# Designing a minibinder against the phosphocarrier protein HPr

This site on HPr, a phosphocarrier protein from a Geminicoccaceae bacterium, posed a mixed chemical problem. A binder had to cover exposed hydrophobic side chains while accommodating nearby lysines, an arginine and polar loops, all of which are costly to strip of water.

Target sequence: MSAATRTVRITHKVGLHARPAVALMKRAKSFESALTVRGLPDGAPVDAKSIVKVLGLKLKTGTLLEITAEGDDAQEAVAALADLVVRDFAEEPDAADG

Starting binder, a helical design of 89 residues: GLKMVKRELRKSIKRVKKKGYKDLAFIAKMILEDLEKDISLVEEVEEIDFDEIAAEFDPKDPAVRRFIRLLKLLTKYYKKLWKKLKANQ

A model of the two together, with the target as the first chain:
């Protein structure tokens, strides 16, 4: 079992809204680790695999998002979610079918 | 009642998905699944601002407006049910 944490700044121009929240939650569900996210400095951690919890964060542009994972794929999970926050929320084009 | 609203919402989910609102459809689908597994989550669903969500799509599209109205109605019925269950414990 391993644990990992990563912090990323939300730079998406509308913040962690519905579309980014869906993308984050879907990516989180692809990992076996328990995953939580919170807005720094004061936000309570929420289950990243719950769309209800992620939508409830209402994080604005400029907020630091802390991603925490516990499990065998924890380091891969935090890296993937952090990359997603940076890359997809910067409106990069979708890749072809994989 | 709740049964009717769930049926109408599932129809609306299909309609908005067909119109290209995939993320909107996904949100409702997951909320339904979560509430069926754990009704206490309705307290958190109630805090979701569905009008803000609609603004990320096309809030003037009648399909989106109906979809949001059905989500709000679903939440209202689940809240009533949850309150009854808590009162009986």
């Amino acid at each position: 079992m391993s644990a990992a944490t990563r912090t990323v700044r939300i730079t998406h121009k509308v913040g962690l809204h519905a579309r980014p929240a869906v993308a984050l939650m879907k990516r989180a569900k692809s990992f076996e680790s328990a995953l939580t996210v919170r807005g720094l400095p004061d936000g309570a951690p929420v289950d990243a695999k719950s769309i209800v919890k992620v939508l409830g964060l209402k994080l604005k542009t400029g907020t630091l998002l802390e991603i925490t994972a516990e499990g065998d794929d924890a380091q891969e999970a935090v890296a993937a979610l952090a990359d997603l926050v940076v890359r997809d929320f910067a409106e990069e084009p979708d890749a072809a079918d994989g | 009642g709740l049964k009717m609203v769930k049926r109408e919402l599932r129809k609306s989910i299909k309609r908005v998905k067909k119109k290209g609102y995939k993320d909107l459809a996904f949100i409702a689908k997951m909320i339904l699944e979560d509430l069926e597994k754990d009704i206490s989550l309705v307290e958190e669903v109630e805090e979701i601002d569905f009008d803000e969500i609609a603004a990320e799509f096309d809030p003037k599209d009648p399909a989106v407006r109906r979809f949001i109205r059905l989500l709000k109605l679903l939440t209202k019925y689940y809240k009533k049910l949850w309150k009854k269950l808590k009162a009986n414990q």

All structures here were model-generated, and effects on binding were predicted from those interfaces rather than measured. Each candidate was built from the best design so far, the incumbent.

## 1. Phe26→Tyr, Asp34→Gly and Phe57→Met

Together, these substitutions left the binder's predicted hold looser than the starting design's. Binder Phe26 had rested against target Val22, Met25 and Lys26, Phe57 against target Arg19, and Asp34 had grazed target Ser50, Ile51 and Val52. The candidate could not be placed reliably, and no single change could be blamed.

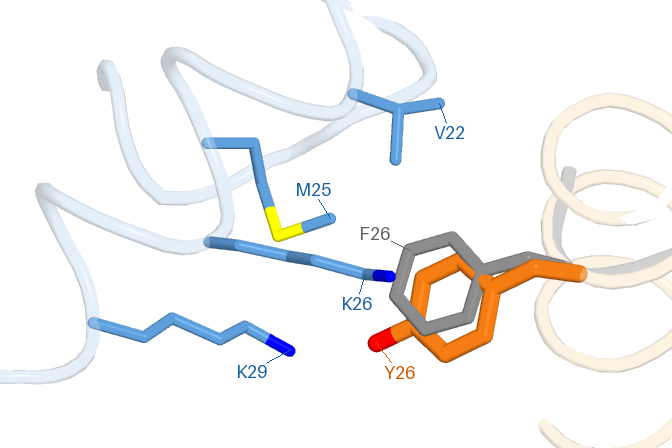
Binder Phe26→Tyr, with the old side chain in gray, the new one in orange, and target Val22, Met25, Lys26 and Lys29 in blue. In every panel, a dashed line is a polar contact in that particular model; only those that persist from model to model count as bonds in the text.

## 2. Ile31→Thr

Built from the starting design, the Ile31→Thr candidate was predicted to bind neither more strongly nor more weakly. Isoleucine had only skimmed target Ile51 and Val52, whereas the smaller threonine settled against Val52. That closer contact brought no clear benefit, so the incumbent stayed.

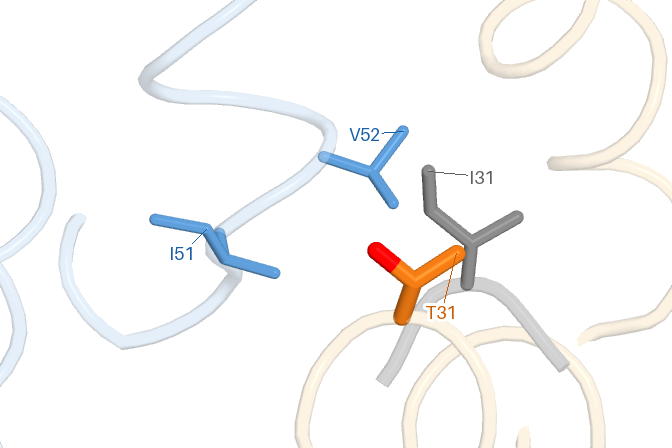
Binder Ile31→Thr beside target Ile51 and Val52.

## 3. Phe26→Thr

Engineered into the incumbent, Phe26→Thr tightened predicted binding. On the binder's second helix, threonine kept the contacts with target Val22 and Lys26 but gave up Met25. The ring may have been bulkier than this spot favored, although the contacts alone did not explain the gain. Thr26 was carried forward.

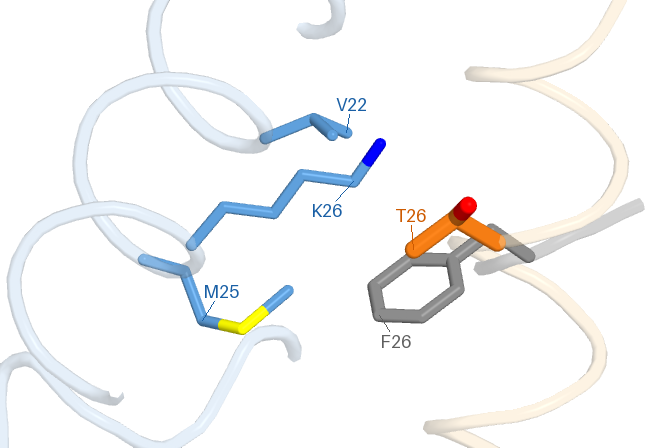
Binder Phe26→Thr with target Val22, Met25 and Lys26.

## 4. Glu44→Tyr

Glu44→Tyr left the modelled grip looser than the incumbent's. The glutamate, on the binder's third helix, had lain against target Lys53 and formed a salt bridge with it. Tyrosine gave no dependable bound arrangement. Losing the charge, adding a bulky ring, or both could have been responsible.

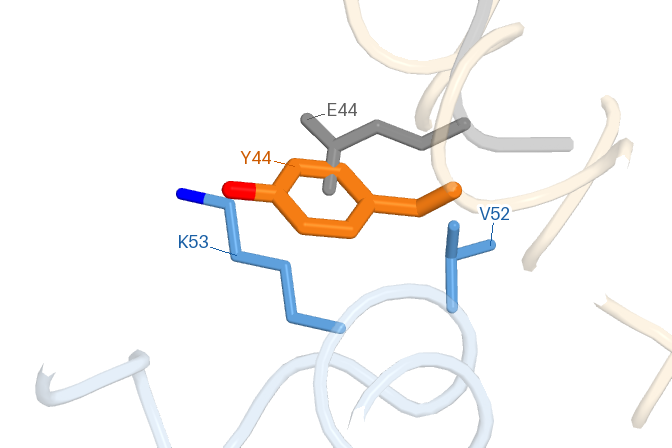
Binder Glu44→Tyr near target Val52 and Lys53.

## 5. Lys22→Glu

The Lys22→Glu candidate was computed to bind about as well as the incumbent and was not kept. Binder Lys22 had only brushed Asp94 in the target's tail, and glutamate found no lasting partner. Reversing the charge probably mattered little at such a peripheral position.

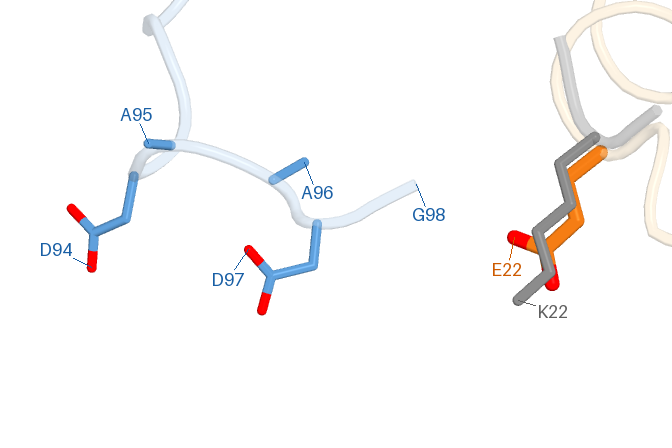
Binder Lys22→Glu and the target's tail, Asp94 through Gly98.

## 6. Ile53→Leu

Introducing Ile53→Leu weakened predicted binding. The isoleucine, on the binder's fourth helix, had sat against target Ala18, and with leucine the binding mode became uncertain. The two residues are equally large and similarly greasy, which suggested that the position of the branch mattered.

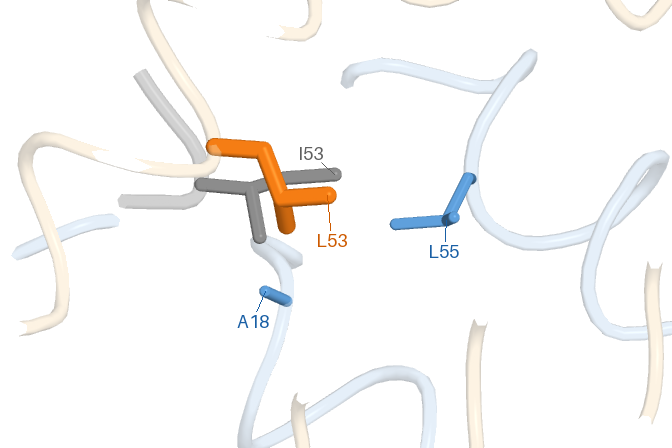
Binder Ile53→Leu with target Ala18 and Leu55.

## 7. Glu44→Arg

Glu44→Arg left the expected hold about as it was, and the incumbent stayed. The salt bridge to target Lys53 disappeared, and arginine made only glancing contact with target Val52. The bridge therefore seemed dispensable, so lost charge alone was a poor explanation for the tyrosine result. A flexible, polar side chain may simply have fitted more easily.

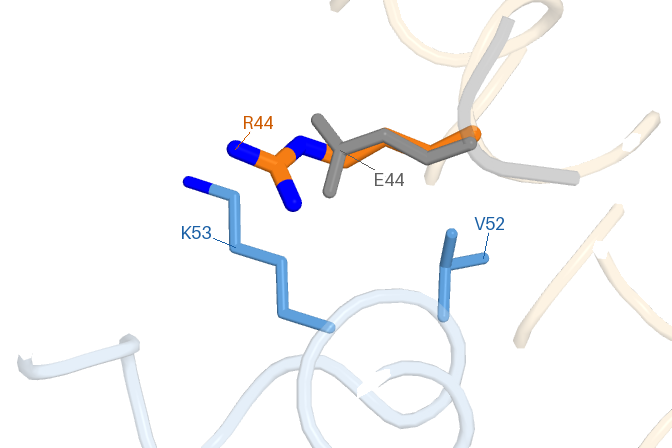
Binder Glu44→Arg near target Val52 and Lys53.

## 8. Glu56→Arg

The Glu56→Arg candidate was the weaker binder in the prediction. Binder Glu56 had nestled against target His17 and Ala18, hydrogen bonding to His17 and the backbone of Ala18 and Arg19. Arginine retained only packing against His17. A carboxylate can accept hydrogen bonds from backbone amides and arginine's side chain cannot, while its positive charge may also have been unwelcome near target Arg19.

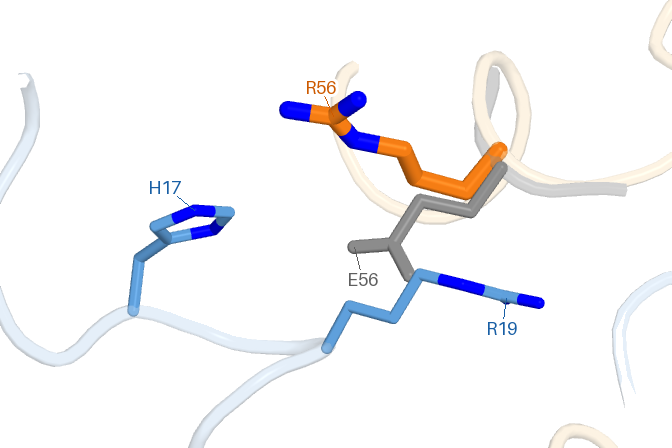
Binder Glu56→Arg by target His17 and Arg19, with the old binder overlaid on the new pose.

## 9. Ile31→Thr

Made in the incumbent that now carried Thr26, Ile31→Thr strengthened predicted binding. Threonine again settled against target Val52, but this time binder Asp34 also gained a hydrogen bond to that valine's backbone. The same substitution had been neutral alongside Phe26, so trimming both positions perhaps let the helix seat better. Thr31 was kept.

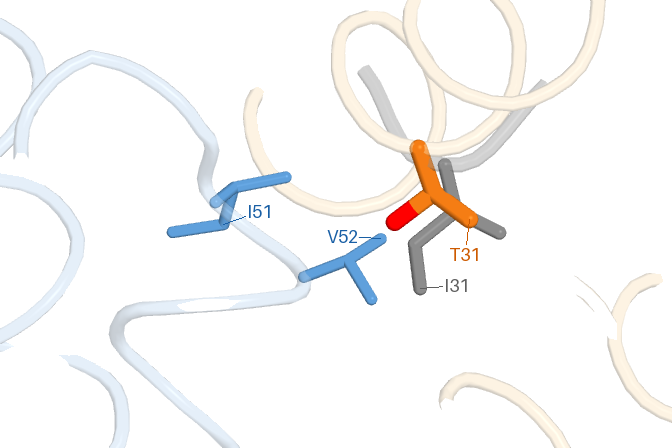
Binder Ile31→Thr next to target Ile51 and Val52.

## 10. Asp34→Tyr and Glu52→Gln

This pair left the computed hold far looser. Binder Asp34 had hydrogen bonded to target Ser50 and the backbone of Val52, while binder Glu52 had scarcely reached target His17. No convincing complex emerged. Replacing a well-connected carboxylate with a ring was the likelier cause, though neither change was tested alone.

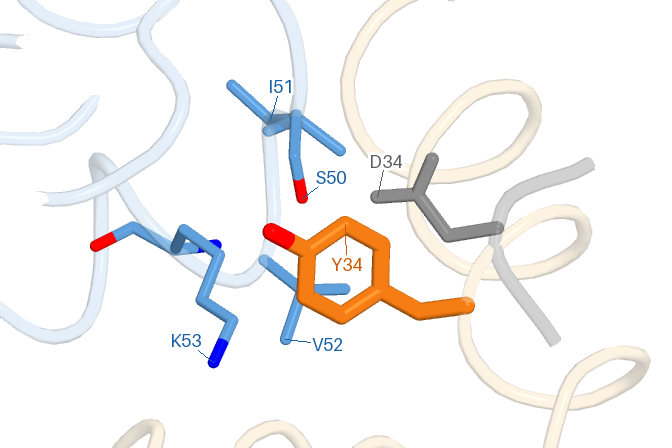
Binder Asp34→Tyr overlaid on the earlier design's pose, with target Ser50, Ile51, Val52 and Lys53.

## 11. Asp34→Tyr and Phe57→Asp

With both substitutions, the candidate was predicted to be a much weaker binder. It sacrificed the same carboxylate, plus the ring that had lain on target Arg19, and had no trustworthy placement. Two large losses sharing Tyr34 cast suspicion on it without clearing either companion.

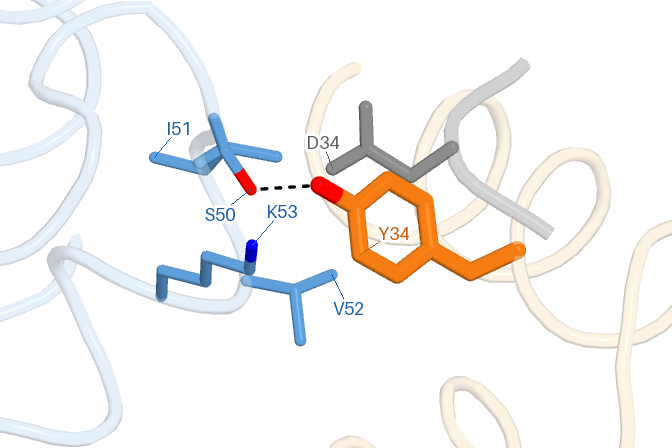
Binder Asp34→Tyr beside target Ser50 through Lys53.

## 12. Ile48→Leu and Glu56→Tyr

Together, Ile48→Leu and Glu56→Tyr roughly preserved predicted binding and were not adopted. Leucine, in a binder loop, still met target Leu55. Tyrosine lost glutamate's hydrogen bonds but covered target Val14 as well as His17 and Ala18. Elsewhere, binder Met30 and Ile53 lost their packing on target Met25 and Ala18 respectively, and Asp34 lost its bond to the target backbone. The new aromatic contact may have offset these losses.

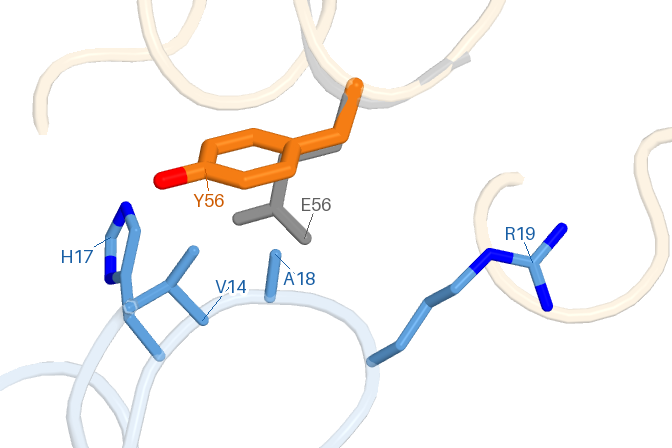
Binder Glu56→Tyr with target Val14, His17, Ala18 and Arg19.

## 13. Ile27→Trp and Val45→Phe

These substitutions left the modelled grip much looser than the incumbent's. Binder Ile27 had fitted against target Ala18 and Val22, and Val45 against target Val52. With two aromatics in their place, the binder found no well-defined position. Crowding was a plausible cause, from either ring or both.

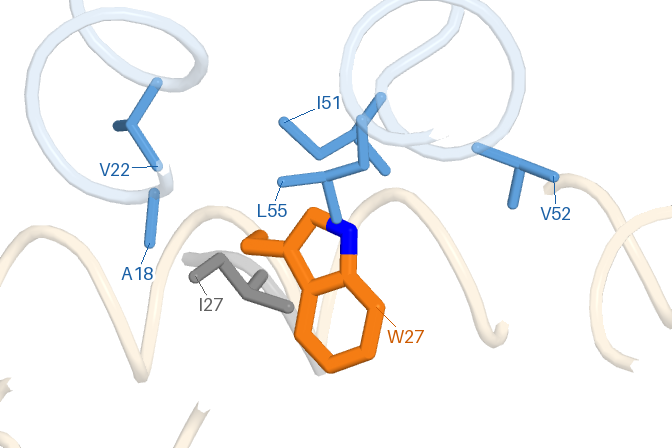
Binder Ile27→Trp overlaid on the earlier design's pose, among target Ala18, Val22, Ile51, Val52 and Leu55.

## 14. Glu44→Ile

The Glu44→Ile candidate was expected to bind more weakly than the incumbent. Isoleucine traded the salt bridge with target Lys53 for packing on Val52, and binder Glu56 gained a backbone hydrogen bond to target Arg19. Since arginine had been tolerated here, the cost may have come from losing polarity or flexibility.

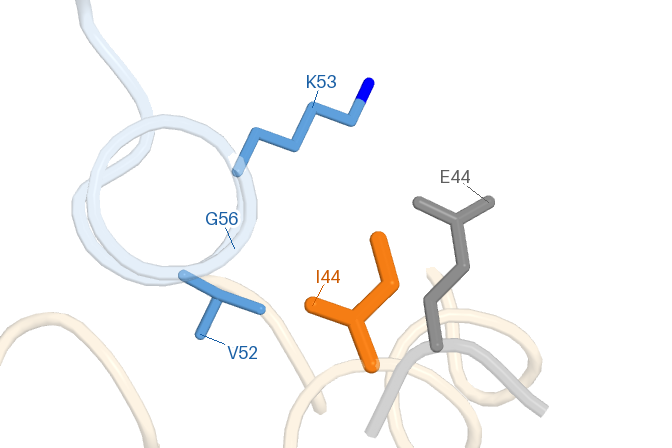
Binder Glu44→Ile near target Val52, Lys53 and Gly56.

## 15. Asp34→Glu and Glu44→Ile

Engineered into the same incumbent, this pair tightened predicted binding. Binder Glu34 kept aspartate's contacts with target Ser50 and Val52 and added a hydrogen bond to the backbone of Ile51, presumably through its longer reach. Ile44 again leaned on target Val52. Because Ile44 alone had been a setback, the comparison credited Glu34, at least in this combination. Both were carried forward.

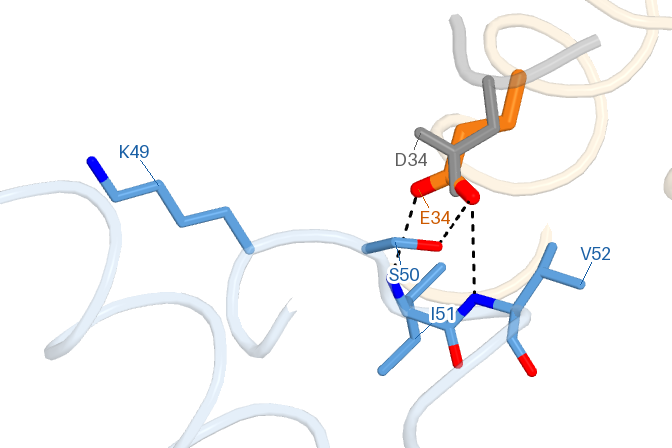
Binder Asp34→Glu with target Lys49, Ser50, Ile51 and Val52.

## 16. Glu47→Gly, Phe67→Ile and Lys76→Ile

These substitutions left the predicted hold tighter, and all three were kept. Binder Gly47 preserved a backbone hydrogen bond to target Lys58, while positions 67 and 76, on the fifth helix, had no persistent target contact before or after. Binder Asp23 gained a salt bridge to target Arg19, and Ile53 lost contact with target Leu55. A subtle repositioning was possible, but no single substitution could be credited.

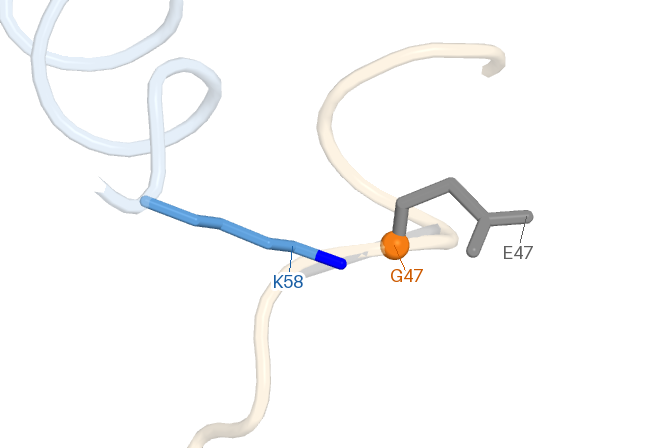
Binder Glu47→Gly beside target Lys58.

## 17. Leu41→Arg and Phe57→Val

The candidate carrying this pair was computed to be the weaker binder. Binder Leu41 had rested on target Lys53, where arginine now brought two positive charges close together. Valine lost Phe57's contact with target Arg19. Either change could have outweighed the new packing of binder Ile27 on target Leu55 and binder Ile44 on target Lys53.

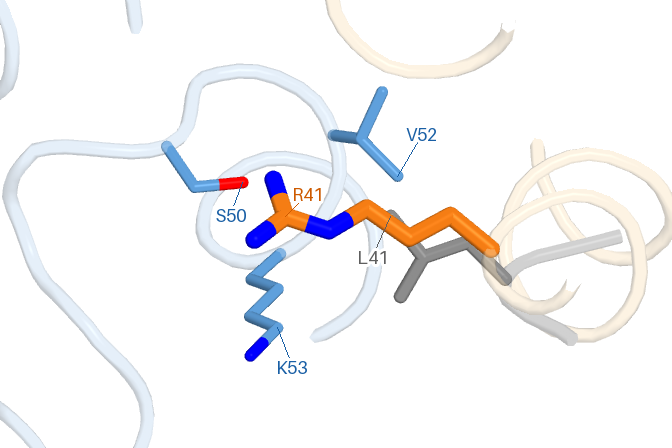
Binder Leu41→Arg near target Ser50, Val52 and Lys53.

## What this target wants from a binder

Candidate 16 was the best overall, with a confidently modelled interface and far better predicted binding than the start. It carried Phe26→Thr, Ile31→Thr, Asp34→Glu, Glu44→Ile, Glu47→Gly, Phe67→Ile and Lys76→Ile.

Final sequence: GLKMVKRELRKSIKRVKKKGYKDLATIAKMTLEELEKDISLVEIVEGIDFDEIAAEFDPKDPAVRRIIRLLKLLTIYYKKLWKKLKANQ

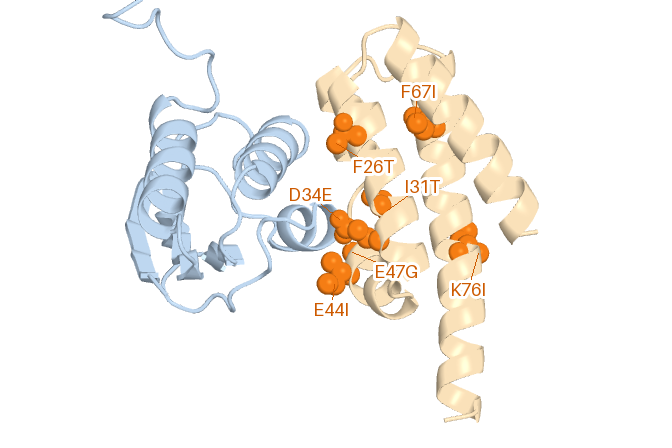
The final complex, with the target in pale blue, the binder in pale orange, and side chains changed from the start as orange spheres.

The predictions favored modestly sized side chains over the hydrophobic patch: binder Thr26 and Ile27 on target Val22, Thr31 and Val45 on target Val52, Met30 on target Met25 and Ile51, Ile48 on target Leu55, and Ile53 on target Ala18.

Around that patch, they favored carboxylates within reach of partners: binder Glu34 at target Ser50 and the adjoining backbone, Glu56 at target His17, and Asp23 at target Arg19. The best design also retained nonpolar cover for basic side chains, with binder Phe57 on target Arg19 and Leu41 on target Lys53.

On the binder, the predictions argued against Leu53, Arg56, Tyr44, and Ile44 without Glu34. Less certainly, because these came only in combinations, they disfavored large aromatics at 27, 34 and 45, a positive charge at 41, and losing the ring at 57.